Changing a nanobody against a fungal ABM domain

The site posed a problem of mixed chemistry. On this ABM domain-containing protein from Sordariales, a helical surface set aromatic and aliphatic side chains among lysines, glutamates and an arginine. A binder had to cover the greasy parts without leaving nearby charges and polar groups short of partners. All structures and shifts in binding described here were computed, not measured.

Target: MTLPFLVFLYPKPEKLARAEELAQIISDYVKANEPGVLQYQWFRVADDPDGPAIAVKETYADQASLDAHKETPKFAWLVKISQEEDIFRAPLKVLPIDFITGFDRR

Starting nanobody: QVQLVESGGGLVQAGGSLRLSCAASGATSNILKITWFRQAPGKEREFVAAVDLVFDTTTYLPSVKGRFTISRDNAKNTVYLQMSSLKPEDTAVYYCGGLVVTNPRTGDFYTYWGQGTQVTVSS

In silico complex, binder last:
Amino acid sequence: MTLPFLVFLYPKPEKLARAEELAQIISDYVKANEPGVLQYQWFRVADDPDGPAIAVKETYADQASLDAHKETPKFAWLVKISQEEDIFRAPLKVLPIDFITGFDRR
Amino acid sequence: QVQLVESGGGLVQAGGSLRLSCAASGATSNILKITWFRQAPGKEREFVAAVDLVFDTTTYLPSVKGRFTISRDNAKNTVYLQMSSLKPEDTAVYYCGGLVVTNPRTGDFYTYWGQGTQVTVSS
């Protein structure tokens, strides 16, 4: 059973460009190395009154795919470098979600 | 820019214990993960145990789980593999590998290997 998540990240305004650079690096790695990650899309939240925010839509094929993602060296590096560079102004929000309804018009 | 040196191998009777050491030097703050592998004559190299140094989590080959324990001493930059209830099939050369960030800004990695330490378990 697939595991979908919405994740919200809260970069400091002066770190937004770096946060987006990191997003590109991890996204490229996941695309190339992790076929069990079915969806991995990063969005800049427009016009957030509380400051810059990034939303990530992530869907994993199963629990093993989620576990493997969190065990990659690139994920470990991302956590470490985000702390060292003081990227975020607030803790990230990780929301497991369940599908209710909707469509994707191709 | 990281060097790893294994020690603590030797000859031991079945049911005995050994503690292997993987001492790291150089740019040790850039090490993400230490992994123990082993290789017996005529066999492929086999994963044994690993410690993730970012999340402080461990993983083990199922056949050694409960018998082997990986731990670390950050002050000495050393990772240990405590091996208990040793069996003849544990006989191998044990290697430690260090997964190291070579470019912190982009997250490039390289794995450094030690030269190995022999473990021989007699029946």

Residues are numbered sequentially along each chain, not by an antibody scheme. In the starting model, the nanobody's L32 (CDR1), V54 and F55 (CDR2), and L99, V101 and F109 (CDR3) lay against the target stretch from P73 to K80. Its backbone made hydrogen bonds to target R18, K74, W77 and K80. Each mutant was built on the running best and compared with it.

Our model estimated that L32F with F55Y diminished binding. The leucine had rested on target P73 and W77, and the phenylalanine on target F75, A76 and V79. The mutant could not be placed reliably, so neither the added bulk nor the new hydroxyl could be singled out.

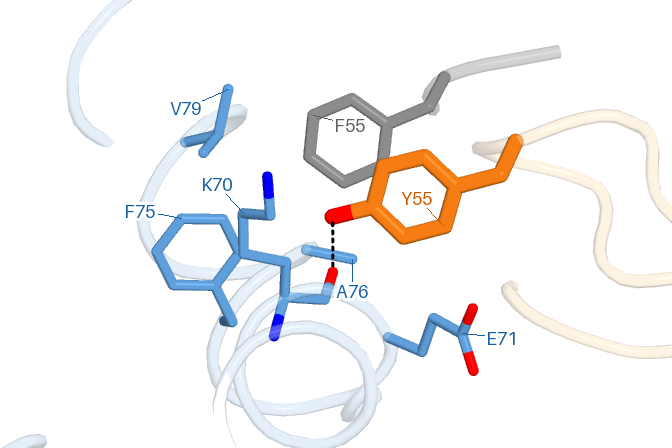
F55Y beside target K70, E71, F75, A76 and V79, with the old side chain gray, the new one orange and target residues blue. Only one of the repeated predictions is pictured each time, with dashes for its possible hydrogen bonds; only those that persist from model to model count as bonds in the text.

G107R, in CDR3, drew a prediction of much worse. The glycine backbone had hydrogen-bonded to target K74, and with arginine no dependable pose emerged. A long, positive side chain may have been hard to accommodate beside that lysine.

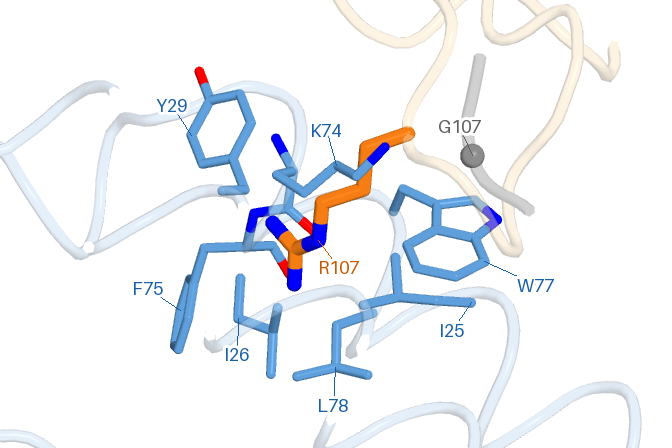
G107R laid onto the earlier design's pose, near target I25, Y29, K74 and W77.

For P104R with R105P, the computed consequence was a loss of binding. These CDR3 residues had made backbone hydrogen bonds to target W77 and R18, respectively. Swapping them shifted both a charge and a rigid ring along the loop, but the resulting pose was too uncertain to show which mattered.

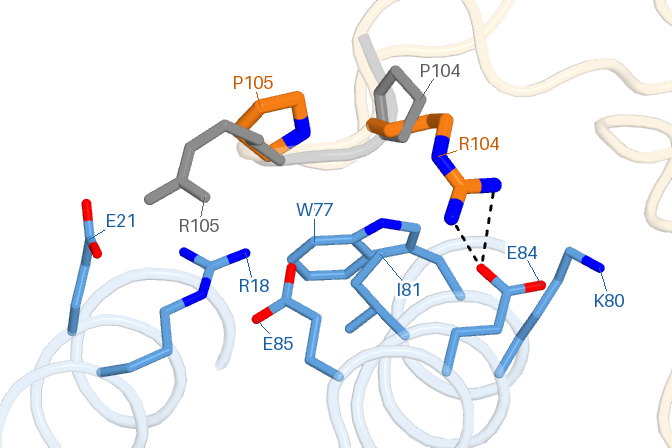
P104R and R105P near target R18, E21, W77 and E84.

The model estimated that G107M sharply weakened binding. No trustworthy pose replaced the one in which the glycine bonded to target K74. Methionine is neutral, so charge alone could not explain the trouble at this position. Lack of room, or a backbone shape that favors glycine, seemed likelier.

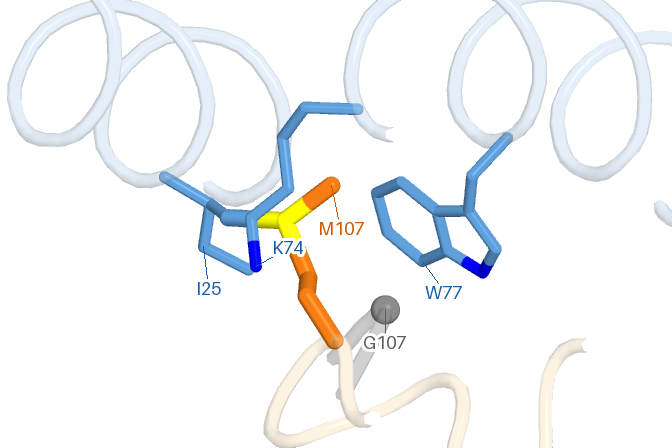
G107M with target I25, K74 and W77.

S29T with D52S was predicted to be better. In CDR1, threonine kept the serine's backbone hydrogen bond to target K80. In CDR2, the aspartate had only grazed target A76, and serine made no lasting contact, while the nanobody's L32 gained packing on A76. Removing a carboxylate from beside a nonpolar patch may have helped, but the changes were not separated. Both entered the running best.

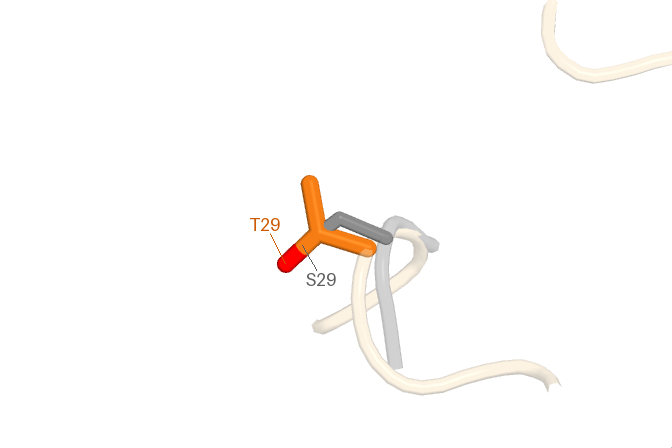
Close-up of S29T, with no target residue near enough to be drawn.

The modelled effect of P104N on complex formation was a gain. Proline had offered a backbone hydrogen bond to target W77. Asparagine bonded to W77 through its side chain, bonded to target R18 through its backbone, and lay against target I81. The nanobody's F109 also picked up target W77 while losing target Y29. A short amide on a freer backbone apparently suited this spot, and N104 was carried forward.

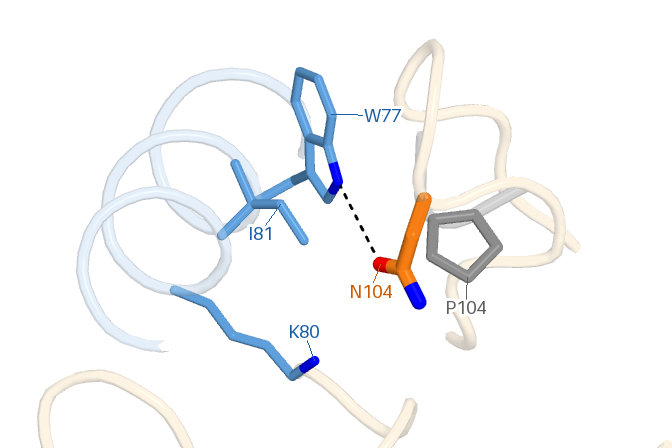
P104N with target W77, K80 and I81.

By our estimate, R105P alone greatly diminished binding. In the running best, the arginine formed a salt bridge with target E21, despite sitting near the like charge of target R18. Proline kept the backbone bond to R18 but gave up the bridge. The nanobody's N104 lost its bond to R18 and reached W77 through its backbone instead of its side chain, and its V54 came off target K80. The cost probably combined a lost charge pair with a distorted loop.

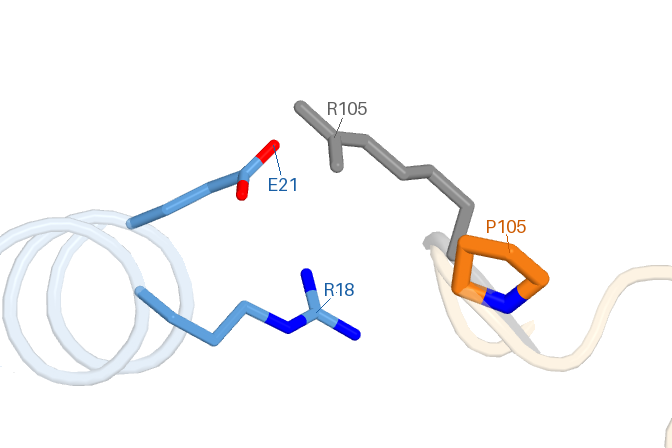
R105P with target R18 and E21.

For K33R with N103R, the computed call was much worse. K33 in CDR1 had no persistent target contact, and N103 in CDR3 only brushed target W77. The mutant had no reliable pose, and those sparse contacts did not explain so large a drop.

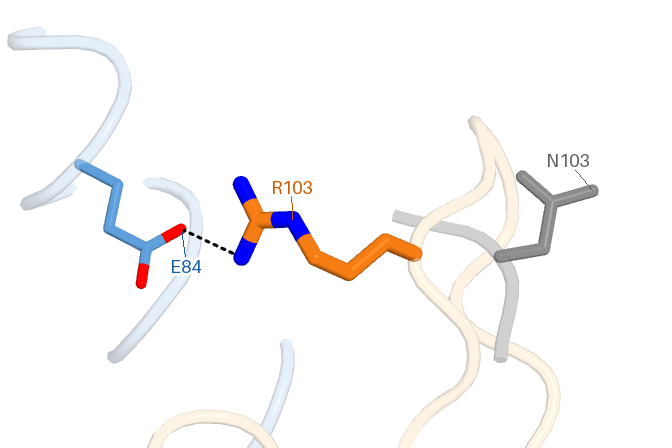
N103R with target E84.

N104Q brought a predicted loss of binding. Glutamine still lay against target I81, but it reached target W77 through its backbone instead of its amide and dropped the bond to target R18. The nanobody's F109 also left W77. The same functional group, one carbon farther out, seemed to fit less well.

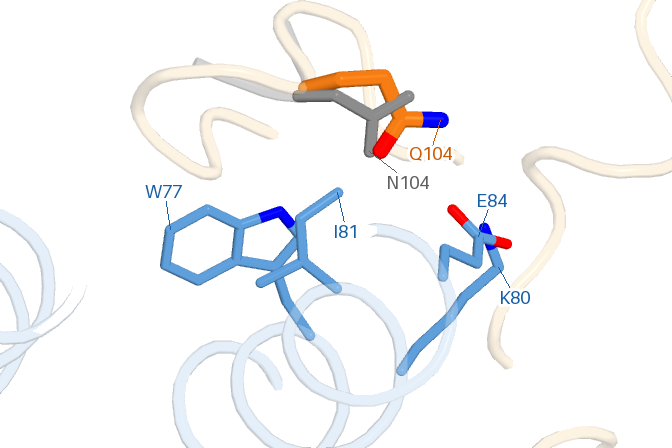
N104Q with target W77, K80, I81 and E84.

The model estimated that T29N left binding about the same. Asparagine preserved the hydrogen bond to target K80, as serine and threonine had. That bond came from the backbone, which probably explained the tolerance. T29 stayed in the running best.

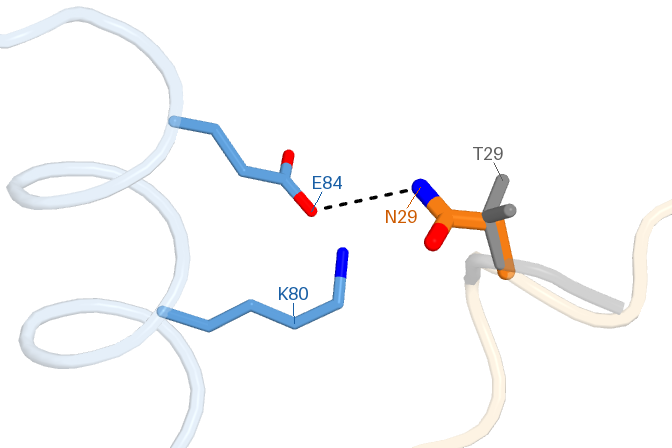
T29N with target K80 and E84.

N104D was predicted to be worse. Aspartate kept the backbone bond to target R18 and the packing on target I81, but its bond to target W77 shifted to the backbone, and the nanobody's F109 lost W77. It also put a negative charge near target E84. Since aspartate and asparagine are close in size, the result suggested that neutrality mattered as well as length.

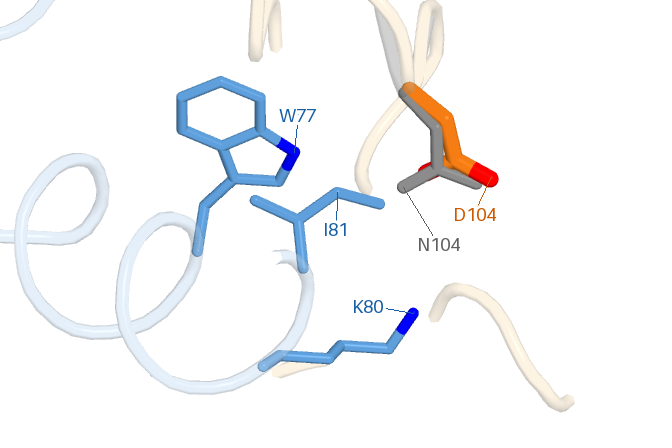
N104D with target W77, K80 and I81.

For K33R with N104P, the computed result was a loss. R33 made only glancing contact with target E71. Proline returned to its backbone bond with target W77, giving up target R18 and I81, and the nanobody's F109 again left W77. Undoing the earlier gain at position 104 could account for this, although K33R was never tested alone.

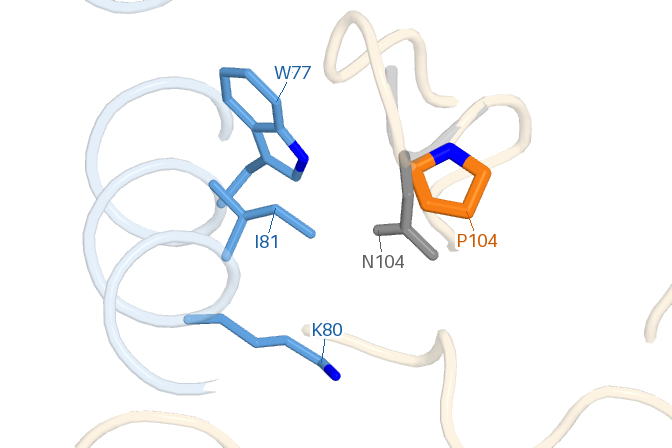
N104P with target W77, K80 and I81.

Our model estimated that G107L greatly reduced binding. The pose with the glycine bonded to target K74 gave way to no credible alternative. A branched hydrophobe thus fared like arginine and methionine, strengthening the inference that this position could not take a large side chain.

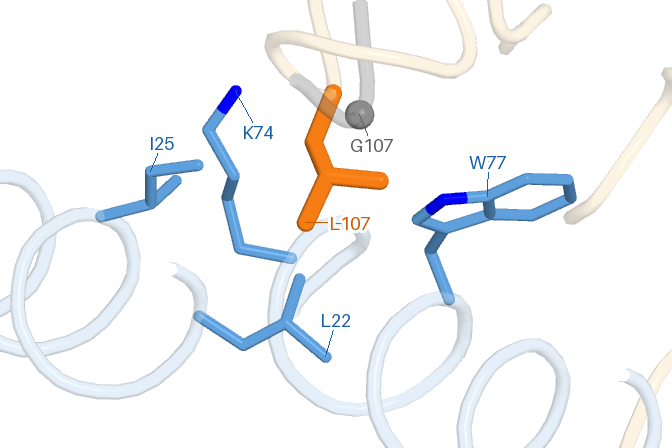
G107L with target L22, I25, K74 and W77.

L32K drew a computed call of much worse. The leucine had packed against target W77, and the lysine mutant could not be positioned with any certainty. Putting a charge into that nonpolar contact, near target K80, was a plausible cause.

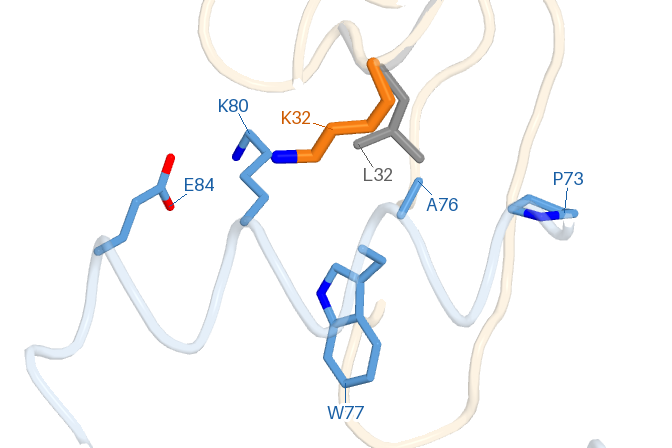
L32K laid onto the earlier design's pose, near target P73, A76, W77 and K80.

N104P with G107L gave a large predicted loss. The replaced residues had bonded to target R18, W77 and K74, and the mutant's placement was unresolved. G107L alone had produced a similar drop, and proline at 104 did not rescue it.

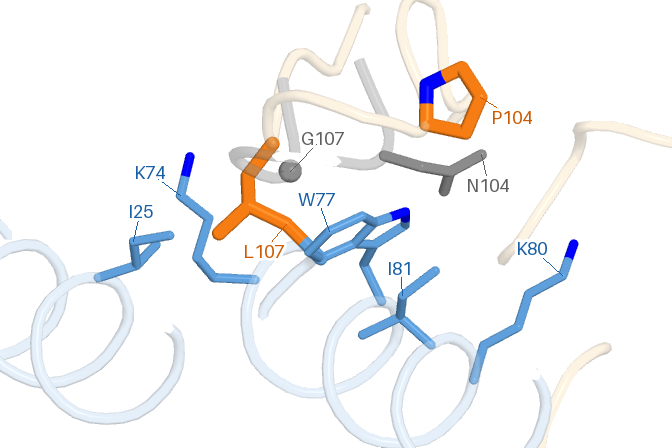
N104P and G107L with target I25, K74, W77, K80 and I81.

The model estimated that R105Y diminished binding. Tyrosine kept the backbone bond to target R18, packed on R18 and target E21, and hydrogen-bonded to E21 in place of the salt bridge. The nanobody's N104 switched from a side-chain to a backbone bond with target W77, and its V54 lost target K80. A neutral donor seemed only a partial substitute for arginine, even though it relieved the like-charge pairing with R18.

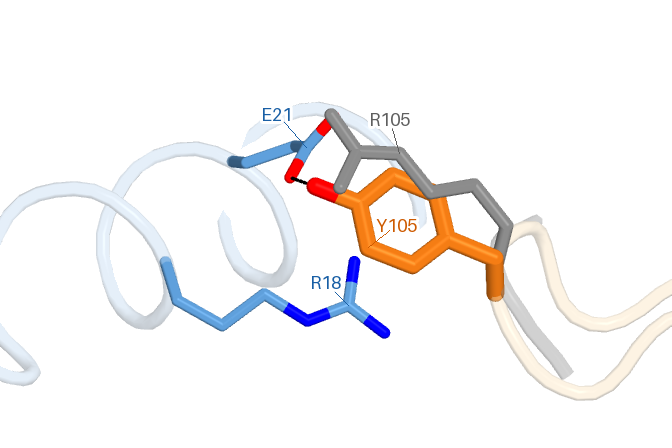
R105Y with target R18 and E21.

F109W, in CDR3, was predicted to be better. Phenylalanine had covered target P73, K74 and W77, whereas tryptophan kept P73 and K74 and traded W77 for target Y29. The larger ring may have filled this surface more fully. The gain came despite the nanobody's N104 losing its hydrogen bond to W77, so that bond was apparently dispensable. W109 joined the running best.

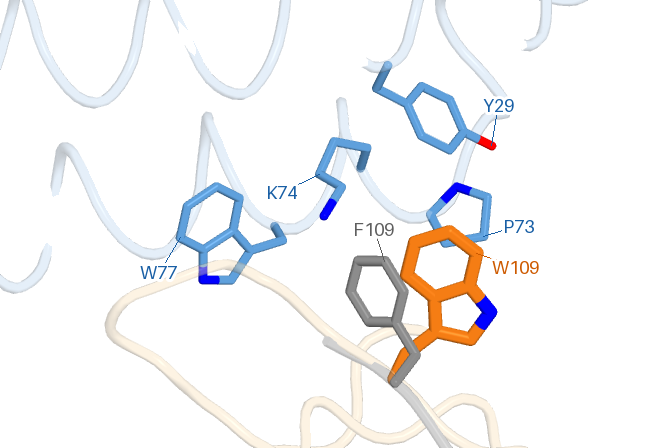
F109W with target Y29, P73, K74 and W77.

For F55Y alone, the computed effect was essentially nil. Tyrosine kept target A76 and V79, lost target F75, and hydrogen-bonded to the backbone of target K70, perhaps an even exchange. This cast suspicion on L32F in the first mutant, though the background had since changed. F55 was retained.

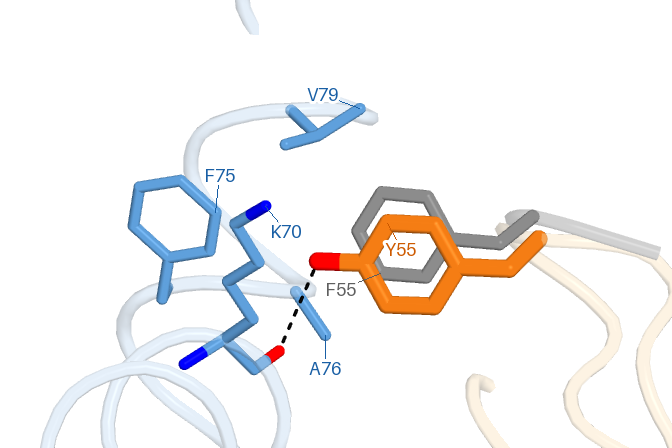
F55Y with target K70, F75, A76 and V79.

The best design overall carried S29T, D52S, P104N and F109W. It was predicted to bind far better than the starting nanobody, with moderate confidence in the modelled interface.

Final nanobody: QVQLVESGGGLVQAGGSLRLSCAASGATTNILKITWFRQAPGKEREFVAAVSLVFDTTTYLPSVKGRFTISRDNAKNTVYLQMSSLKPEDTAVYYCGGLVVTNNRTGDWYTYWGQGTQVTVSS

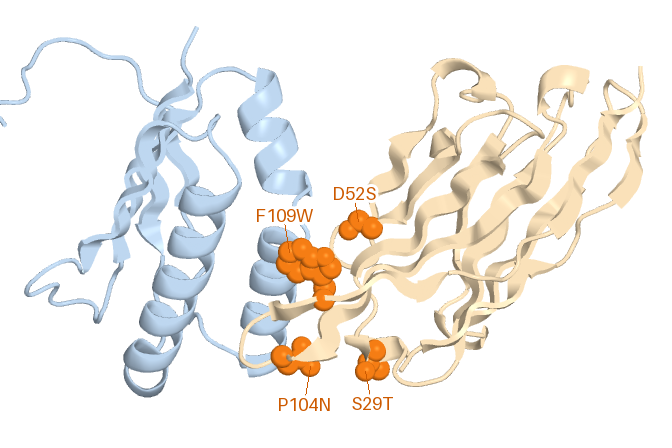
The whole final complex, with the target pale blue, the nanobody pale orange and side chains that differ from the start as orange spheres.

The predictions favored a nonpolar cover over target P73, F75, A76, W77 and V79, supplied by the nanobody's L32, V54, F55, L99 and V101, with tyrosine tolerated at 55. In CDR3 they favored a short neutral amide at 104 against target I81, arginine at 105 paired with target E21, glycine at 107, and tryptophan at 109 across target Y29, P73 and K74. Backbone hydrogen bonds tied nanobody positions 104 and 105 to target R18, 106 and 107 to target K74, and 29 to target K80. Small polar residues served at 29, and threonine there was favored together with serine at 52. The predictions argued against large side chains at 107, lysine at 32, proline or tyrosine at 105, and a longer amide, an acid or proline at 104.